# Changes to a minibinder against a PIN domain-containing protein

The target is a PIN domain-containing protein from Thermodesulfobacteriales.

Target sequence: MKSLVVVDTNVIIRYLIGDHPEHFEKARTFWEQVKLGKVQAFIPESVLAETVYVLLKVYGVPKEKAVEKLSQLLDYKGLEGELAVYREALVLFGARKVDIVDAIVLAWGNVKGYRPFSFDRDVARN

Starting binder: MSPEERERKLREIEEEFQRRTAALYAEFDALGGETNPEVKAEYEKKYGAAWIVSYDAEKAARQ

Predicted structure:
């Protein structure tokens, strides 16, 4: 049987970084099941944004490495939601001088055809 | 490199990462661990740095 699980930021961070040994083992077991499609998981948009912040600002992970790891995670079979938007946001975040929230706004526009309305020049110009 | 040599290198990288981070954890714990925000922040920074070294080494070994 499969169940849908909503994850928080630390479930992702403990898996990708691993600096809490007990939590890492539990997160690894969970994420391996998601990878194989045995468990279905949902990452809220706010959790994706916070995860990027924590990787960069707390752990000092360079932007391009964070994008690579999160993009790989987003390919896990059991992930659900607006994954095309998330993937586009990570591409834009990696390629441009925008923060992750602005990248998400642009990604909604690119993927869904919505027109962004923003006071940020880098977002509004697109 | 051969598949066997790659697996040996990847195992060595993981073992070195585990050795470095075990030492970081021991220092973190000895200095108050989770109960001291400055100690925790320094641990997270040092752990992140070790993680990046391991990431780069693994990527190089897989090329």
């Amino acid at each position: 049987m499969k169940s849908l699980v909503v994850v928080d930021t630390n479930v992702i961070i403990r898996y990708l970084i691993g600096d809490h040994p007990e939590h890492f083992e539990k997160a690894r077991t969970f994420w391996e099941q998601v990878k194989l499609g045995k468990v279905q998981a949902f990452i809220p948009e706010s959790v994706l944004a916070e995860t990027v912040y924590v990787l960069l600002k707390v752990y000092g992970v360079p932007k391009e490495k964070a994008v690579e790891k999160l993009s790989q995670l987003l390919d896990y079979k059991g992930l659900e939601g607006e994954l095309a938007v998330y993937r586009e946001a990570l591409v834009l975040f990696g390629a441009r001088k925008v923060d992750i929230v602005d990248a998400i706004v642009l990604a909604w526009g690119n993927v869904k055809g919505y027109r962004p309305f923003s006071f940020d020049r880098d977002v509004a110009r697109n | 490199m051969s598949p066997e040599e790659r697996e040996r290198k990847l195992r060595e990288i993981e073992e070195e990462f585990q050795r470095r981070t075990a030492a970081l954890y021991a220092e973190f714990d000895a200095l108050g661990g989770e109960t001291n925000p400055e100690v925790k922040a320094e641990y997270e920074k040092k752990y992140g740095a070790a993680w990046i070294v391991s990431y780069d080494a693994e990527k190089a070994a897989r090329q």

All structures and outcomes here are predictions from a structural model, and none has been verified by measurement.

## W51V

The W51V variant is predicted to bind the target far worse. W51, on the binder's second helix, hydrogen-bonds to the backbone of target L16 and lies against I17, V61 and K69. Valine has neither the indole's NH nor its broad surface, and the model cannot place this binder reliably. The starting design remains the template, the best design so far.

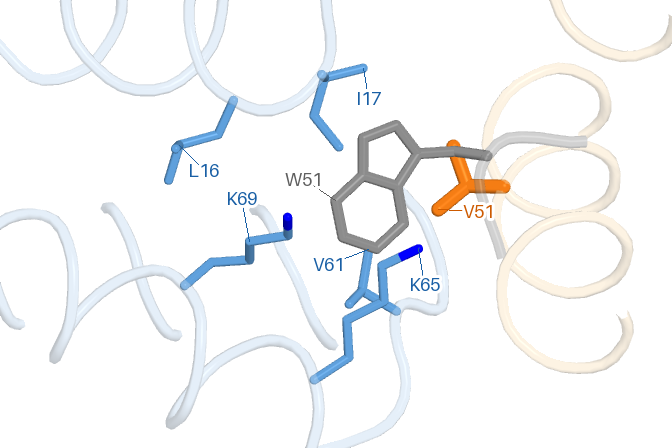
W51V with target L16, I17, V61, K65 and K69; the old side chain is gray, the new one orange and the target's residues blue. Here and below, any dashes link polar atoms that lie close in one sampled model; only those that persist from model to model count as bonds in the text.

## K59D

The binder bearing K59D underperforms the template in the model. Binder K59 forms a salt bridge with target E68, whereas the short, acidic aspartate finds no lasting partner. Binder I52 picks up target V61, but this apparently does not compensate, so K59 stays.

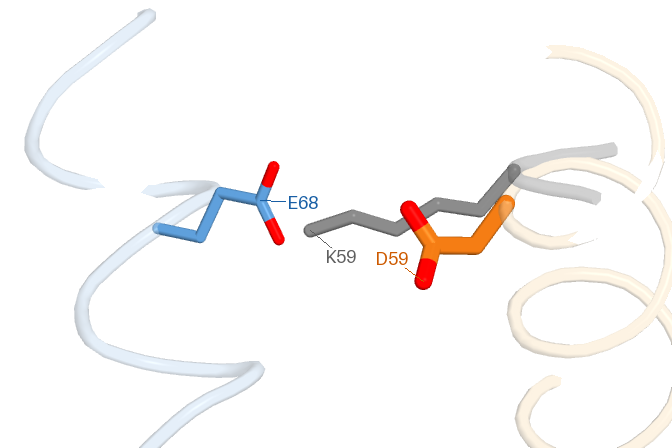
K59D with target E68.

## Y43F and K45R

Should Y43F and K45R be adopted, the target is expected to be held more weakly. Binder F43 still touches target D19 but loses the tyrosine's hydrogen bond to its backbone. Binder K45 only grazes target V58, and arginine adds just a brush with Y59. The lost bond may explain the result, though the changes are not separated. Neither is kept.

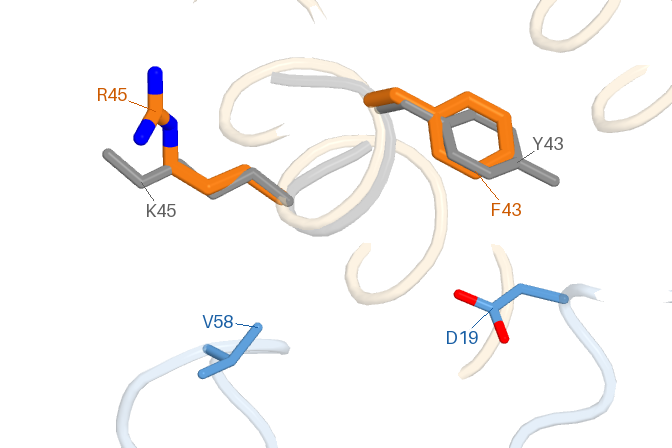
Y43F and K45R with target D19 and V58.

## Y47W and D56I

The Y47W, D56I variant is predicted to bind far worse. Binder Y47 covers target I17, G18 and D19 and hydrogen-bonds to the G18 backbone, while binder D56 pairs with target K65. The changes remove a hydroxyl and a charge, and either could be why no dependable complex emerges. Both are dropped.

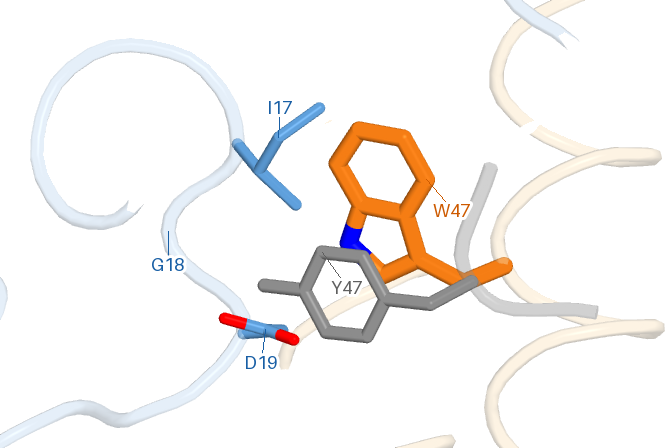
Y47W with target I17, G18 and D19.

## K45E

The binder bearing K45E falls far below the template in the prediction, with its position on the target uncertain. The lysine's glancing contact with target V58 does not explain so large a loss. Glutamate may be unwelcome near the backbone carbonyls at the end of that target helix. K45 stays.

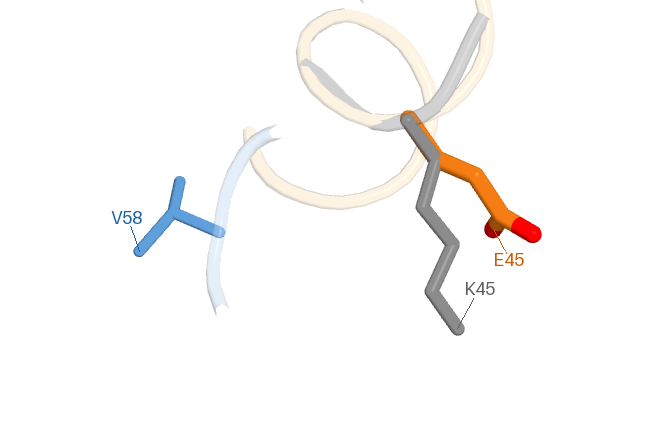
K45E with target V58.

## G48D

With G48D, the target is expected to be held far more weakly, and the model settles on no clear arrangement. Binder G48 just meets target Y59. Having no side chain probably lets the helix approach closely here, where aspartate would add both bulk and a partly buried charge. Glycine is retained.

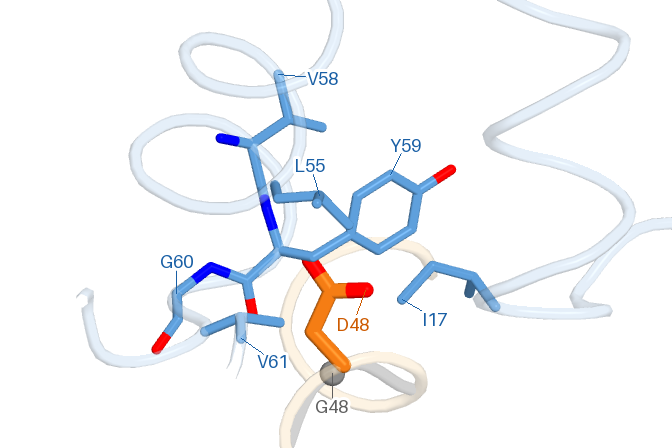
G48D laid onto the earlier design's pose, with target I17, L55, V58, Y59, G60 and V61.

## D56F

The D56F variant is predicted to bind far worse and cannot be placed with confidence. Phenylalanine cannot reproduce the binder aspartate's salt bridge with target K65, and a hydrophobic ring seems a poor substitute. The template is unchanged.

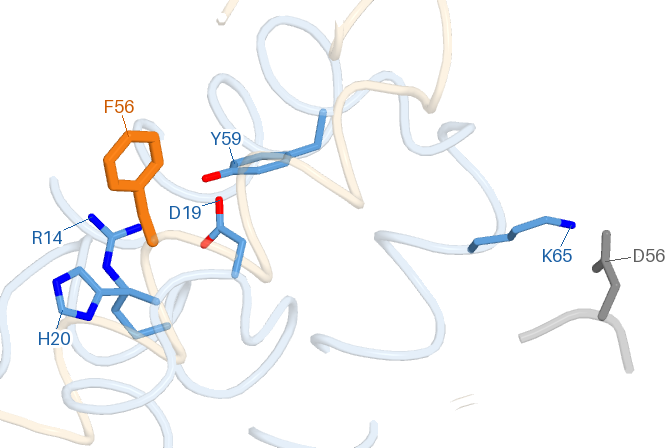
D56F laid onto the earlier design's pose, with target R14, D19, H20, Y59 and K65.

## D56S

The binder bearing D56S also greatly underperforms the template, again without a trustworthy modelled complex. Serine is small and polar, so bulk alone is unlikely to explain the trouble at this position. The shared loss is the carboxylate facing target K65. D56 stays.

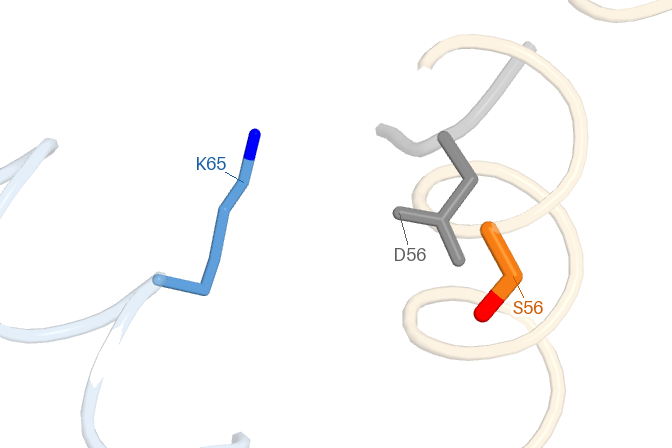
D56S with target K65.

## D56E and K59R

Should D56E and K59R be adopted, the predicted hold on the target is far weaker. Both preserve the charges that pair with target K65 and E68, yet the binder's placement becomes uncertain. Side-chain length and shape may matter as well as charge, though neither change can be blamed individually. Both are discarded.

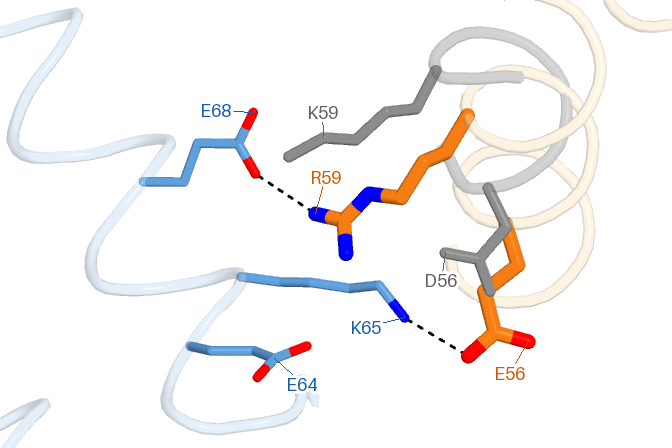
K59R and D56E with target E64, K65 and E68.

## E44R

The E44R variant is predicted to bind far better and becomes the template. Binder E44 lies against target V58 and Y59 but sits close to the like-charged D19. Arginine keeps those contacts and removes the repulsion, the likely source of the gain.

The interface also shifts. On the binder's first helix, F17 reaches target I17 and Q18 reaches target F24, while on the second, K45 hydrogen-bonds to the backbone of target K57. Binder Y43 lets go of target D19, and binder Y47 loses its bond to target G18.

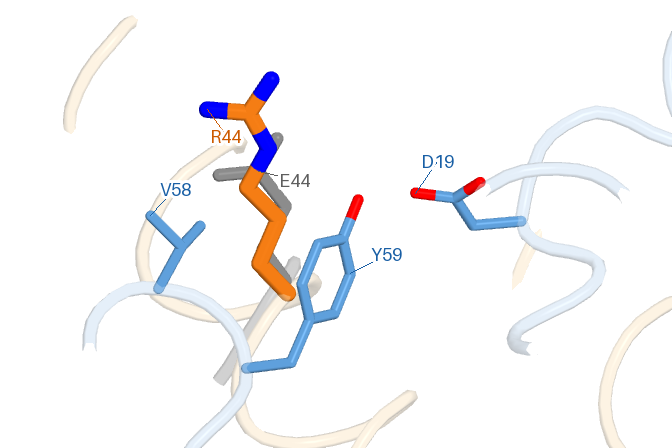
E44R with target D19, V58 and Y59.

## Y55F

The binder bearing Y55F outperforms the template in the model and replaces it. Binder Y55 rests against target K65 and E68, hydrogen-bonding to the latter. Phenylalanine gives up that bond but also contacts K69, and binder I52 gains contact with K65. The ring's fit against the carbon chains of these charged residues seems to matter more than the hydroxyl.

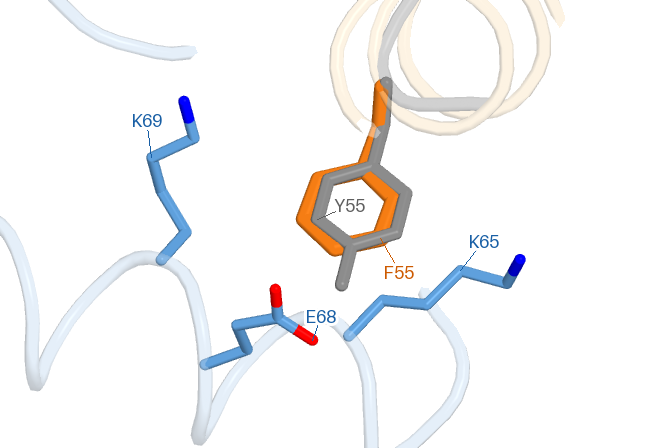
Y55F with target K65, E68 and K69.

## R44V and D56M

With R44V and D56M, the target is expected to be held far more weakly, and no reliable complex forms in the model. Valine shortens the binder's reach toward target V58 and Y59, while methionine removes the salt bridge to K65. Given the earlier results at D56, that loss could suffice, so valine's own effect is unknown. Neither is kept.

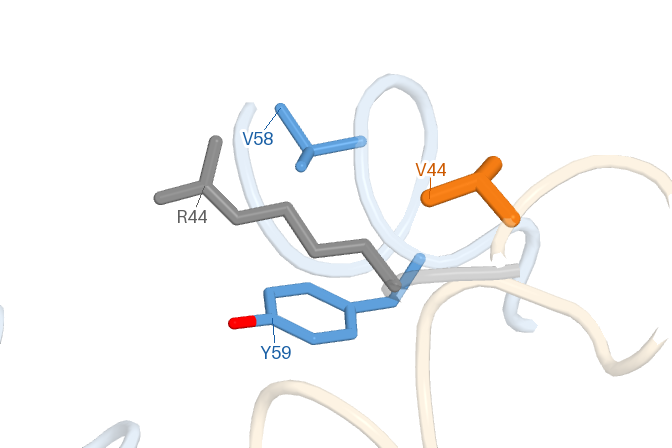
R44V laid onto the earlier design's pose, with target V58 and Y59.

## G48W

The G48W variant is predicted to bind far worse, with no well-defined position on the target. Tryptophan puts a large ring system where the binder's glycine skims target Y59. Since both an acidic and an aromatic side chain fare badly, lack of room is the simplest inference. G48 stays.

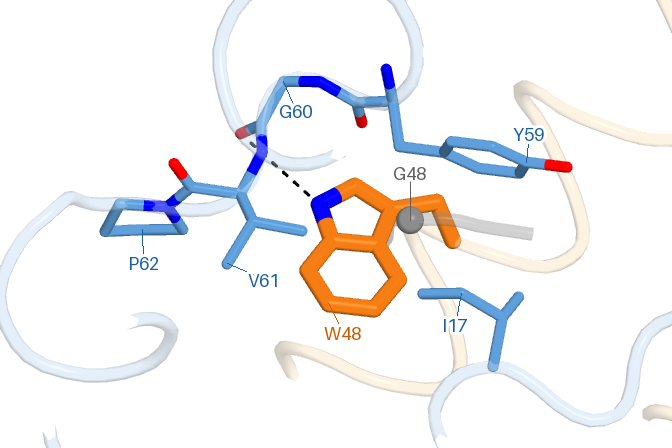
G48W with target I17, Y59, G60, V61 and P62.

## Y25E

The binder bearing Y25E falls far short of the template in the prediction. Position 25, on the first helix, still touches target P21, but glutamate probably suits a proline less well than an aromatic face does.

Elsewhere, binder F17 and Q18 lose target I17 and F24, and binder K45 loses a bond to the target V58 backbone. Binder R44 comes near the like-charged target R14. Although binder Y47 regains its bond to target G18, the change is not kept.

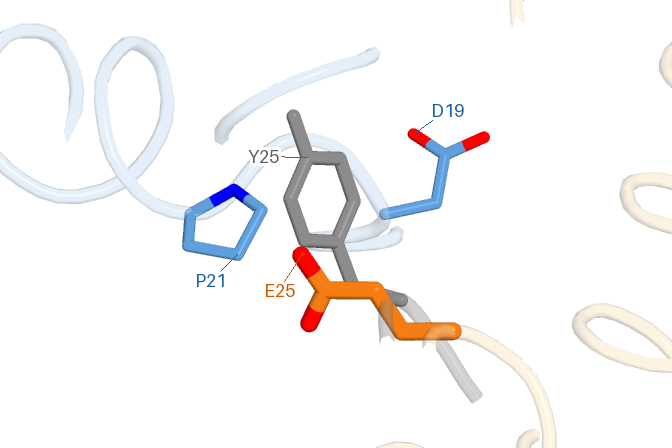
Y25E with target D19 and P21.

## F17Y and R44Q

Should F17Y and R44Q be adopted, the target is expected to be held more tightly, and this variant becomes the template. Binder Y17 keeps the ring contact with target I17 and adds a hydrogen bond to its backbone. Binder Q44 still lies against target V58 and Y59, and binder K45 now rests against V58 too.

Neutral glutamine should avoid repulsion from either target D19 or R14, but the gain cannot be assigned to one change.

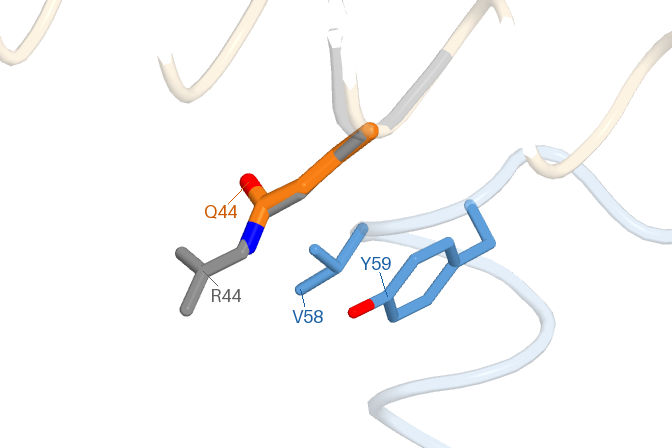
R44Q with target V58 and Y59.

## W51L

The W51L variant is predicted to bind far worse and is discarded. Binder W51 bonds to the target L16 backbone and spans I17, V61, K65 and K69. Leucine loses the bond and only skims L16, I17, V61 and K69. As with valine, hydrophobicity alone seems insufficient without the indole's reach and hydrogen-bond donor.

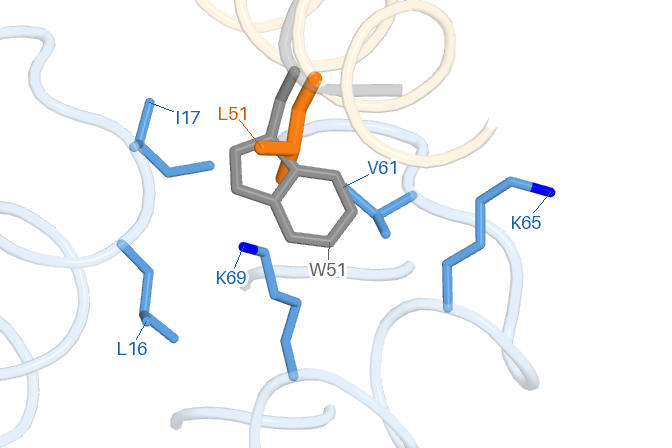
W51L with target L16, I17, V61, K65 and K69.

## The final design

The best design carries F17Y, E44Q and Y55F. It is predicted to bind far better than the start, with a confidently modelled interface.

Final binder: MSPEERERKLREIEEEYQRRTAALYAEFDALGGETNPEVKAEYQKKYGAAWIVSFDAEKAARQ

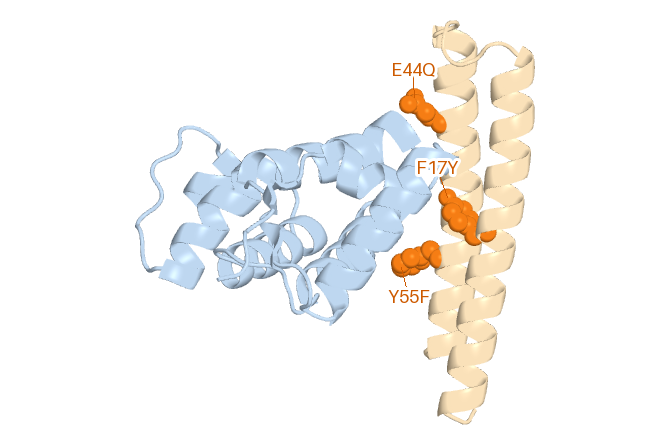
The final complex, with the target pale blue, the binder pale orange and the side chains that differ from the start as orange spheres.

## What the target wants

The predictions favor a binder helix that approaches closely at G48 and anchors W51 among target L16, I17, V61, K65 and K69. Further along, they favor the plain ring of F55 against target K65, E68 and K69, with D56 paired to K65 and K59 to E68. Binder I52, against target P62 and K65, and binder E58, paired with target K69, also belong to the final interface but are untested.

Near target V58 and Y59, the model prefers a long, non-acidic side chain at binder position 44, glutamine or arginine, beside K45. Aromatic binder residues cover the target's I17 to P21 stretch: Y17 and Y47 at I17, and Y25 at P21.

The predictions argue against shrinking W51, adding a side chain at 48, replacing D56, or placing acids at binder positions 25, 44, 45 or 59. Even charge-preserving changes at 56 and 59, made together, are strongly disfavored.